# Fitting an antibody Fv to bacterial argininosuccinate lyase

This site on bacterial argininosuccinate lyase mixes acidic side chains with hydrophobic patches and exposed backbone. A binder has to cover the nonpolar surface while leaving the carboxylates and backbone groups with either water or a hydrogen-bonding partner. Every structure and binding outcome here is computed, not measured.

Target sequence: MKTLISAALVLGALAVHSPAQAEDLEFLLYNDSSSDLVEFNISPASSGDWENDLLEGGYLAPGYEIGVDIADGLTTCIYDIRGIFADGSEAEDFGLNLCDLGEYTFTD

Starting Fv: VH: EVKLEESGGGLVQPGGSMKLSCVASRFTFSEYAMNWVRQSPEKGLEWVAQINIEKYSYATHYAESVKGRFTISRDDSKSSVYLQMNNLRAEDTGIYYCTGQYFDNWGQGTLVTVSA VL: DIVMTQAAPSVPVTPGESVSISCRSSKSKGPFTIIVYVYWFLQRPGQSPQLLIYRESYRASGVPDRFSGSGSGTAFTLRISRVEAEDVGVYYCMQSFMVTATFGAGTKLELK

A model of the two together, with the target as the first chain:
Amino acid sequence: MKTLISAALVLGALAVHSPAQAEDLEFLLYNDSSSDLVEFNISPASSGDWENDLLEGGYLAPGYEIGVDIADGLTTCIYDIRGIFADGSEAEDFGLNLCDLGEYTFTD
Amino acid sequence: EVKLEESGGGLVQPGGSMKLSCVASRFTFSEYAMNWVRQSPEKGLEWVAQINIEKYSYATHYAESVKGRFTISRDDSKSSVYLQMNNLRAEDTGIYYCTGQYFDNWGQGTLVTVSA
Amino acid sequence: DIVMTQAAPSVPVTPGESVSISCRSSKSKGPFTIIVYVYWFLQRPGQSPQLLIYRESYRASGVPDRFSGSGSGTAFTLRISRVEAEDVGVYYCMQSFMVTATFGAGTKLELK
Repeated sequence: MKTLISAALVLGALAVHSPAQAEDLEFLLYNDSSSDLVEFNISPASSGDWENDLLEGGYLAPGYEIGVDIADGLTTCIYDIRGIFADGSEAEDFGLNLCDLGEYTFTD
Repeated sequence: EVKLEESGGGLVQPGGSMKLSCVASRFTFSEYAMNWVRQSPEKGLEWVAQINIEKYSYATHYAESVKGRFTISRDDSKSSVYLQMNNLRAEDTGIYYCTGQYFDNWGQGTLVTVSA
Repeated sequence: DIVMTQAAPSVPVTPGESVSISCRSSKSKGPFTIIVYVYWFLQRPGQSPQLLIYRESYRASGVPDRFSGSGSGTAFTLRISRVEAEDVGVYYCMQSFMVTATFGAGTKLELK
């Protein structure tokens, strides 16, 4: 079983945005587990469906990281994520506030 | 200054085998994944294989073009990484470099020529 | 898979000029994508590759400040101000996330 550990990185000045002018969200995804991450999904928490696999058939090996960009045009901060690993395990985290966090880590 | 030194290259016939070695000095070898990258005039620079550290069970990854024929290994006590190459083909000809996890240090390369 | 394209196979230069070398990466469609981090290498004649720039814009240790990297989205640029004779060689861009490193075909910087 894999665990997602969030690390907060405070990177910038606060800005007030209107609902019609959403900013892109970025965060760093790190794999500190013993297995390749082979699928990574993200969705707004209001959605009942996972979006596409961001790795597109690739993988994120242990000890490596990848940047993730969220440019869905929404003003929400609250997203769900799922990782599927080569050993058959998976991790899910629901209701994450991605506006407050700059980094997420999968662990064993 | 970090130093990586490859050896073991040479001339080999198609279908033959060869083992490359790379010895590291002046850094903490066991804390970094290691790579082999090769270079040919036809294909330029191509990543070949990676081996991870003990923390991640020395997990390995290979380019599709070499899977099943090449095996990367390491010996942390000797600060060394190896590439066993079997069933060699002409398209495997090139200069083989070892390089660290972040590609910030490269050896001088060792030439592998696969020719009848 | 990500493809790294360097459209110019060579760029002629006179010492003292400034030049730019371009690289483009492919990018996933949709509102959720990976961020492509680009690295730049110089391979001088008879030498191994040398890291110049990592993660688009950070200079590697010992690299002079006349080398700079920039880019956004899928388009990336290495700029060399006041080119010197020792800068001749082949410049490669690369993406190295997800273990599998993918190199561009290279751009040769040549003296006129």

Numbering is sequential along each chain. Binder residues are marked heavy or light, and all others belong to the target. Each step is made on the parent, the best design so far.

## 1. Light V99L

Light V99, in CDR-L3, rests against target Y59, A61 and Y64. Modelled in complex with the target, the light V99L variant seems no different as a binder. Leucine keeps Y59 and A61 but loses Y64, so its extra length appears to add nothing. The parent stays.

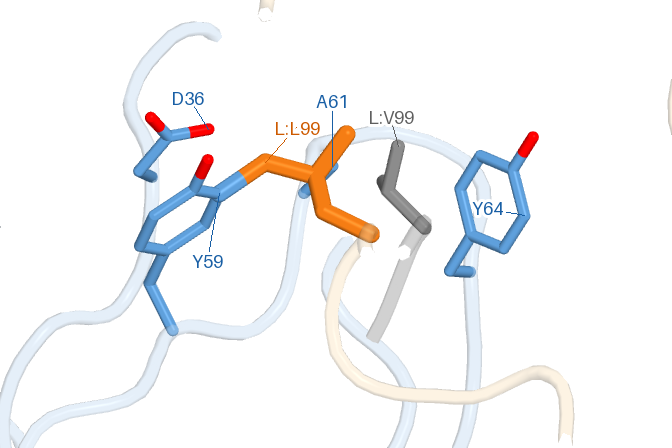
Light V99L, with the old side chain gray, the new one orange, and target D36, Y59, A61 and Y64 blue. Throughout, dashed lines are the polar contacts of just the one model drawn; the text goes by what most predictions agree on, which may be fewer bonds.

## 2. Light Y37W

Light Y37, in CDR-L1, touches only target G67. With light Y37W introduced, predicted affinity rises. Tryptophan spreads over L28, E65, I66 and G67, probably because its broad, mostly nonpolar ring suits this strand surface. The replacement is carried forward.

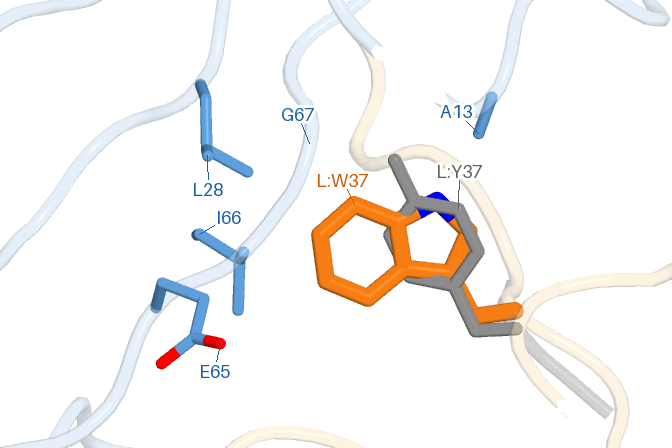
Light Y37W with target L28, E65, I66 and G67.

## 3. Light E56R and Y58R

Light E56 and Y58, in CDR-L2, have no lasting contact with the target. If both become arginine, the binder is expected to bind about as strongly. Light R56 only grazes target E26, and light R58 finds no partner. Positive charge near an acidic site seems of little use unless it pairs up. Neither is kept.

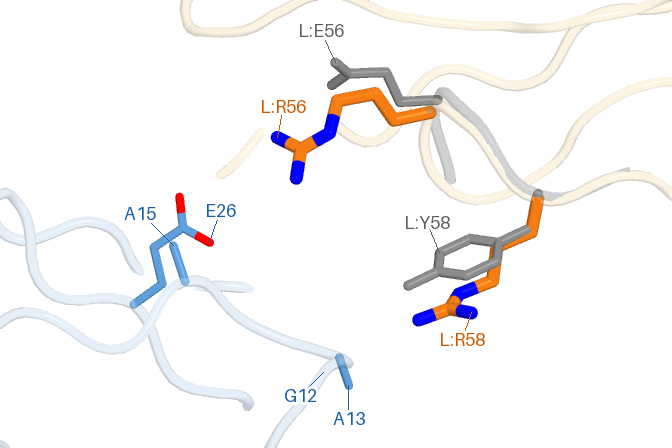
Light E56R and Y58R with target G12, A13, A15 and E26.

## 4. Light W37F

Light W37 covers target L28, E65, I66 and G67. Predicted binding under light W37F is preserved. Phenylalanine gives up E65 but holds the rest, which suggests that the hydrophobic part of the patch matters most. The parent keeps tryptophan.

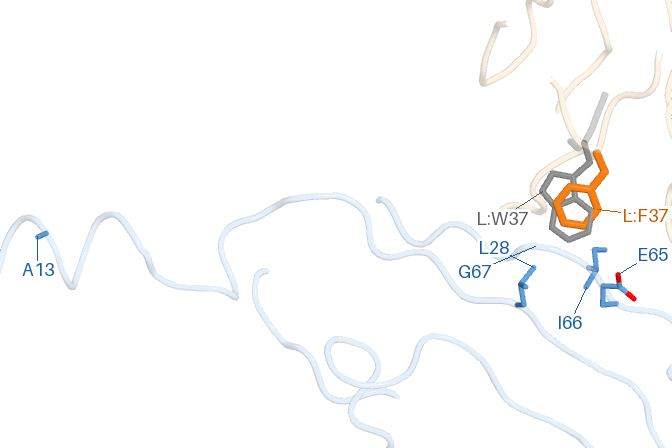
Light W37F with target L28, E65, I66 and G67.

## 5. Heavy N52F and light W37Y

Heavy N52, in CDR-H2, hydrogen-bonds to the backbone of target P62, while light W37 covers the patch around I66. Relative to the parent, heavy N52F with light W37Y greatly weakens the modelled association.

Heavy F52 lies against A61, P62 and Y64 without the hydrogen bond, and light Y37 reaches only L28 and G67. The pose shifts: heavy A33 and light V99 leave Y64, and heavy Q101 loses its bond to the G63 backbone. Undoing step 2 probably costs something, and a bulky ring in place of asparagine may add to it. Both are discarded.

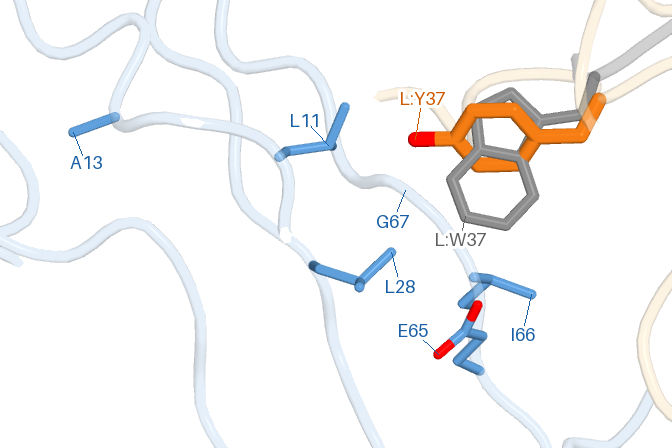
Light W37Y with target L28, E65, I66 and G67.

## 6. Heavy Y56L and light I35Q

Heavy Y56, in CDR-H2, hydrogen-bonds to target D32 and leans on S33, P62 and G63. Light I35, in CDR-L1, lies along target E26, G67, V68 and D69, pairing backbones with G67. The variant carrying heavy Y56L and light I35Q is modelled as a far weaker binder.

Heavy L56 touches only S34 and P62. Nearby, heavy K55 loses its salt bridge to D32, heavy N52 its bond to P62, and heavy A33 its contact with Y64. Light Q35 keeps the backbone pairing and adds hydrogen bonds to E26 and D69. The disrupted CDR-H2 network is a plausible cause, though neither replacement is tested alone. The parent stays.

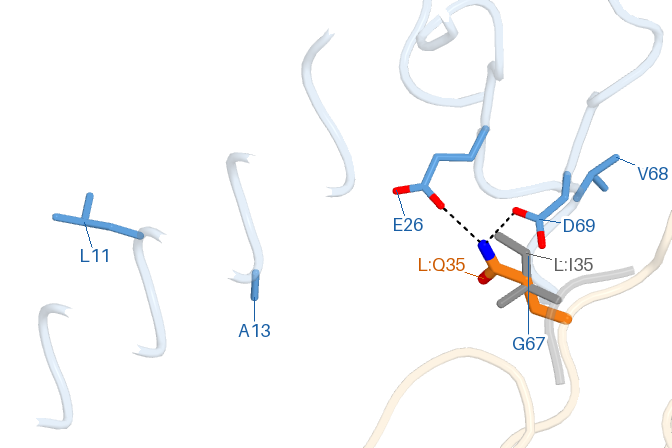
Light I35Q with target E26, G67, V68 and D69.

## 7. Light F32Y

Light F32, in CDR-L1, sits among target I42, P44, E51, L54, I70, D72 and Y79. With light F32Y introduced, computed affinity rises. The ring loses P44 and Y79 but keeps the others and gains a hydrogen bond to D72. Tyrosine likely suits a hydrophobic pocket bordered by acids, and it joins the parent.

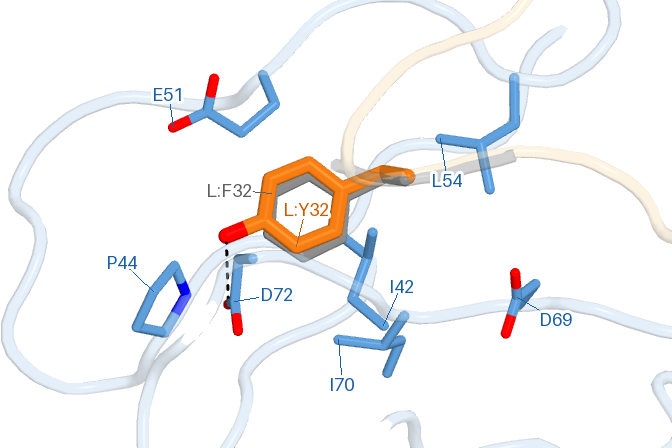
Light F32Y with target I42, E51, L54, I70 and D72.

## 8. Light K27Y and T33S

In CDR-L1, light K27 has no stable partner, and light T33 pairs its backbone with that of target D69. If edited by light K27Y and T33S, the binder is predicted to bind more strongly.

Light Y27 hydrogen-bonds to the L54 backbone, and light S33 keeps the D69 pairing. Light K29 gains a salt bridge to D69, while light S28 loses its bond to target E56. The new bonds may outweigh that loss, but the credit cannot be divided between the replacements. Both are carried forward.

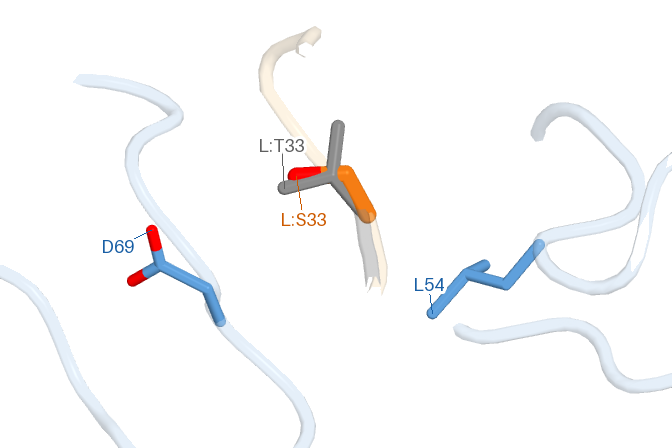
Light T33S with target L54 and D69.

## 9. Heavy A33L and light M98L

Heavy A33, in CDR-H1, touches target Y64, and light M98, in CDR-L3, spans L55, G58, Y59 and L60. With leucine at both positions, predicted binding is impaired. Heavy L33 still meets Y64, but light L98 retains only L55. Light V99 leaves Y64, and heavy Y102 loses a hydrogen bond to E65. Either crowding at Y64 or thinner loop packing could be responsible. Neither is kept.

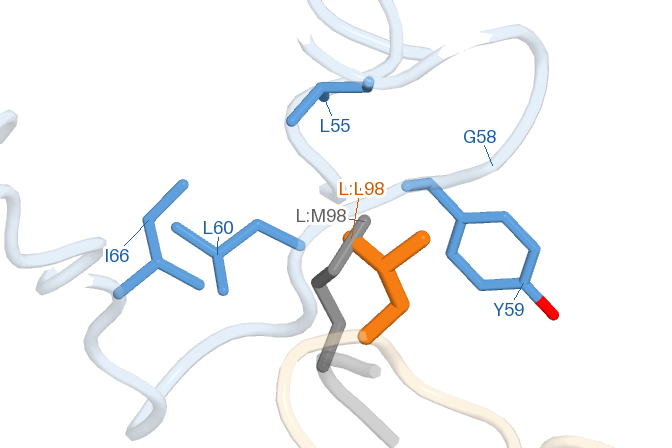
Light M98L with target L55, G58, Y59 and L60.

## 10. Light E56V and M98L

Light E56 makes no persistent contact, and light M98 lies on the target loop around Y59. Relative to the parent, light E56V with M98L leaves the predicted association about the same. Light V56 stays unengaged, while light L98 holds methionine's contacts and adds I66. Heavy Y102 again loses E65. Leucine seems an adequate substitute, but the parent stays.

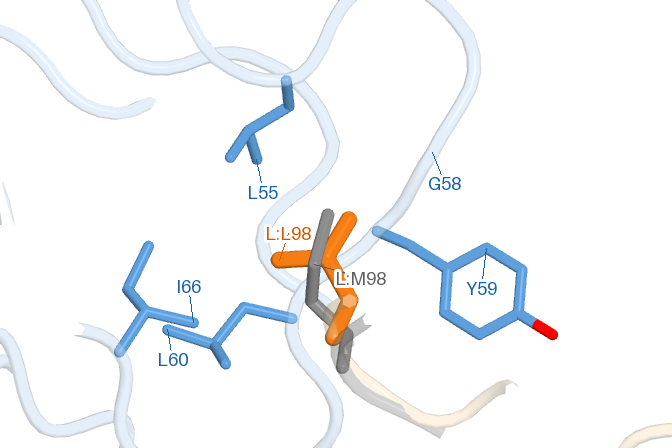
Light M98L with target L55, Y59, L60 and I66.

## 11. Light M98L

Light M98, on that same loop, is now replaced alone. In the model, the light M98L variant seems no different as a binder. Leucine touches only L55, and heavy Y102 loses E65, as in step 9. Since these losses are tolerated here, the earlier decline points to heavy A33L, perhaps through crowding at Y64. Methionine remains.

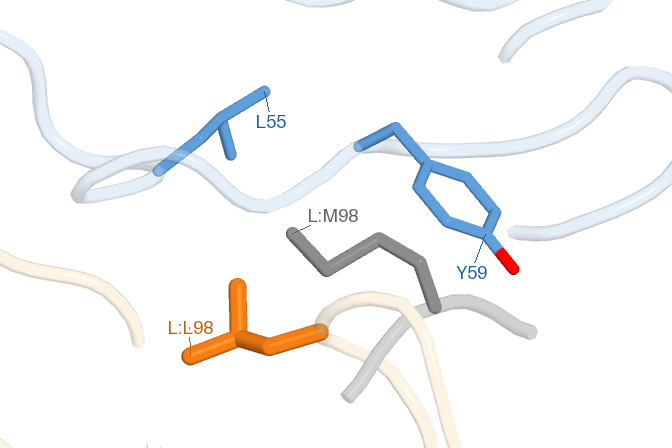
Light M98L with target L55 and Y59, the old binder overlaid on the new pose.

## 12. Light Y58N

Light Y58 has no regular partner on the target. With light Y58N introduced, predicted affinity holds steady. Asparagine finds none either, although light R55 gains contact with E65. The position probably lies outside the working interface, and the parent is unchanged.

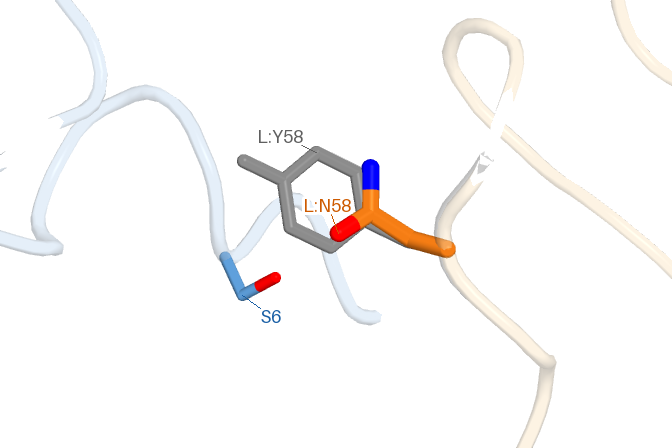
Light Y58N with target S6, the old binder overlaid on the new pose.

## 13. Light Y32K

Light Y32 fills the pocket around target I42, L54 and I70, with a hydrogen bond to D72 and a backbone hydrogen bond to target N52. If edited by light Y32K, the binder is expected to bind less strongly. Lysine still touches those hydrophobic residues and forms a salt bridge with E51, but both hydrogen bonds go, as does the bond from light Y27 to L54. A charge pair apparently cannot make up for the ring and its hydroxyl. Tyrosine stays.

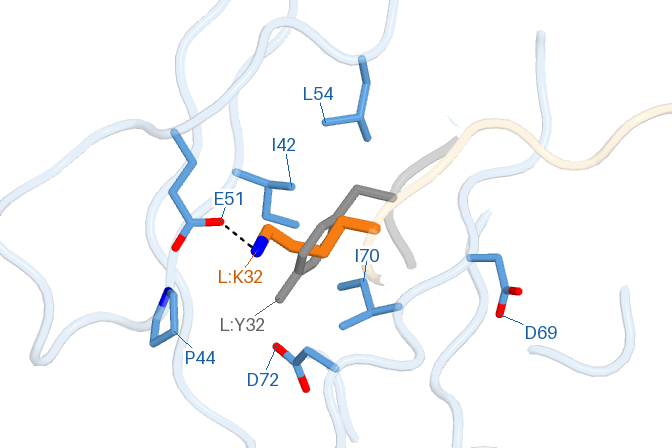
Light Y32K with target I42, E51, L54, I70 and D72.

## 14. Heavy Y102Q

Heavy Y102, in CDR-H3, hydrogen-bonds to target E65. Modelled binding under heavy Y102Q is preserved. Glutamine instead meets target T3 and I5, while light I34 gains L55 and light R55 gains E65. The original bond seems dispensable, in line with steps 10 and 11. The replacement is not kept.

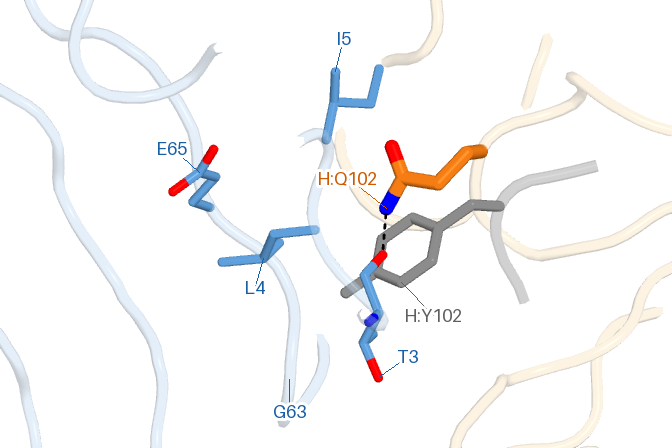
Heavy Y102Q with target T3, I5 and E65.

## 15. Light V36I and M98L

Light V36, in CDR-L1, has no sustained target contact, while light M98 covers L55, G58, Y59 and L60. Relative to the parent, light V36I with M98L does not appreciably alter the computed association. Light I36 remains unengaged, and light L98 covers the loop plus I66. Light F97 gains L55, and heavy Y102 loses E65. These conservative changes seem only to redistribute contacts. The parent stays.

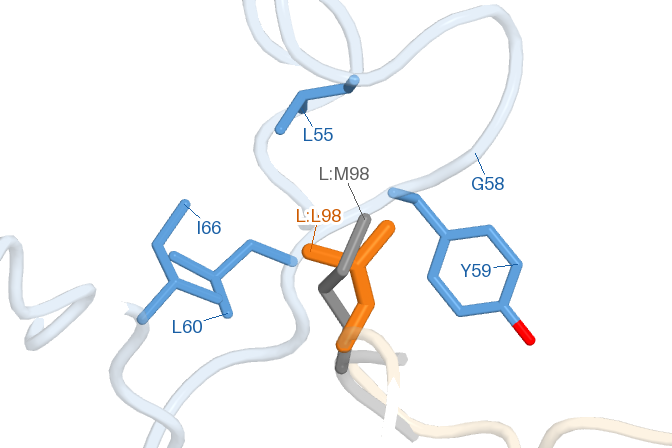
Light M98L with target L55, G58, Y59, L60 and I66.

## 16. Heavy Y56S and light S33T

Heavy Y56 bonds to target D32 and covers S33, P62 and G63 of the target, while light S33 pairs backbones with D69. The variant with heavy Y56S and light S33T is modelled as a much weaker binder.

Heavy S56 touches only P62, and heavy K55 gains contacts along target D32 to S34. Heavy H61 loses its bond to D36, light Y27 its bond to L54, and light W37 its contact with E65. Light T33 keeps the backbone pairing. Taken with step 6, this makes loss of the tyrosine the likelier cause, though partly undoing step 8 may contribute. Both are discarded.

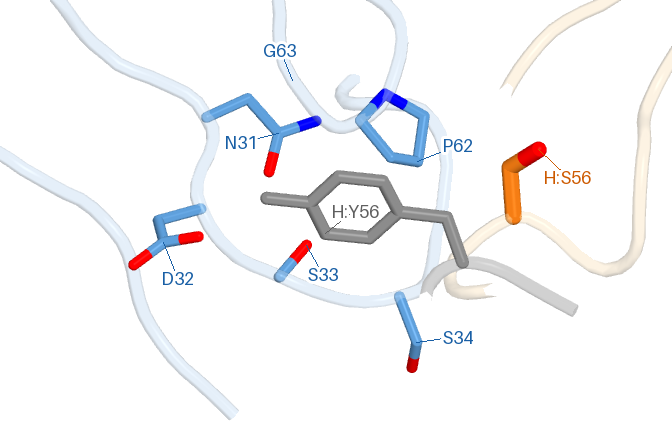
Heavy Y56S with target D32, S33, S34, P62 and G63.

## 17. Light F97Y

Light F97, in CDR-L3, only brushes target L55 and G58. With light F97Y introduced, predicted affinity holds steady. Tyrosine just skims L55, and its hydroxyl appears to find no target partner. The parent stays.

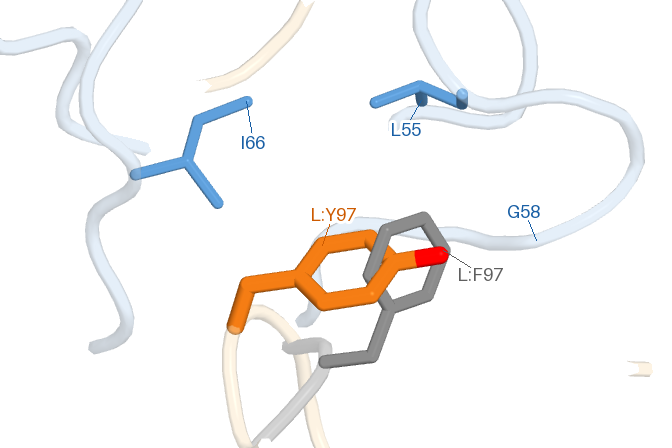
Light F97Y with target L55, G58 and I66.

## The resulting design

The best design is the parent formed in step 8. It carries light K27Y, F32Y, T33S and Y37W, all in CDR-L1, and is predicted to bind far better than the starting Fv.

Final Fv: VH: EVKLEESGGGLVQPGGSMKLSCVASRFTFSEYAMNWVRQSPEKGLEWVAQINIEKYSYATHYAESVKGRFTISRDDSKSSVYLQMNNLRAEDTGIYYCTGQYFDNWGQGTLVTVSA VL: DIVMTQAAPSVPVTPGESVSISCRSSYSKGPYSIIVWVYWFLQRPGQSPQLLIYRESYRASGVPDRFSGSGSGTAFTLRISRVEAEDVGVYYCMQSFMVTATFGAGTKLELK

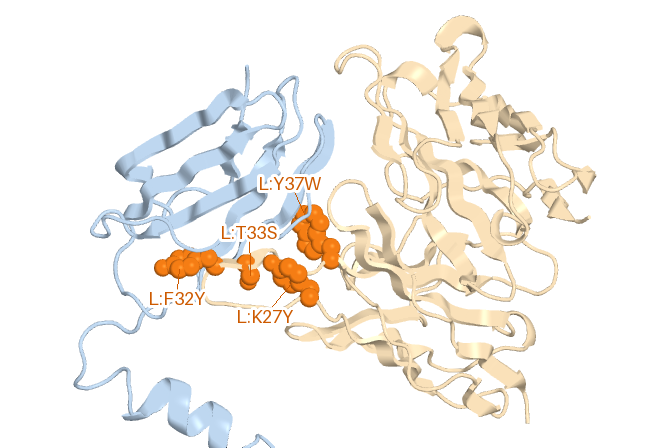
The final complex, with the target pale blue, the binder pale orange, and side chains that differ from the start as orange spheres.

## What the target wants

The predictions favor a CDR-L1 that pairs its backbone with target G67, D69 and A71 and sets aromatic rings on the adjoining patches. Tyrosine does best of the residues tried at light 32, where it combines hydrophobic packing with a bond to D72. Light 37 favors tryptophan or phenylalanine, both of which reach I66. Light Y27 and S33 are favored as a pair.

On the heavy chain, the predictions favor keeping aromatic, hydrogen-bonding heavy Y56 at target D32, polar heavy N52 at the P62 backbone, and small heavy A33 beside Y64, although this evidence comes from paired replacements. Shrinking heavy 56, enlarging heavy 33 or 52, and placing lysine at light 32 are best avoided. The replacements tried at light 36, 56, 58, 97, 98 and 99 and at heavy 102 are tolerated but offer no predicted gain.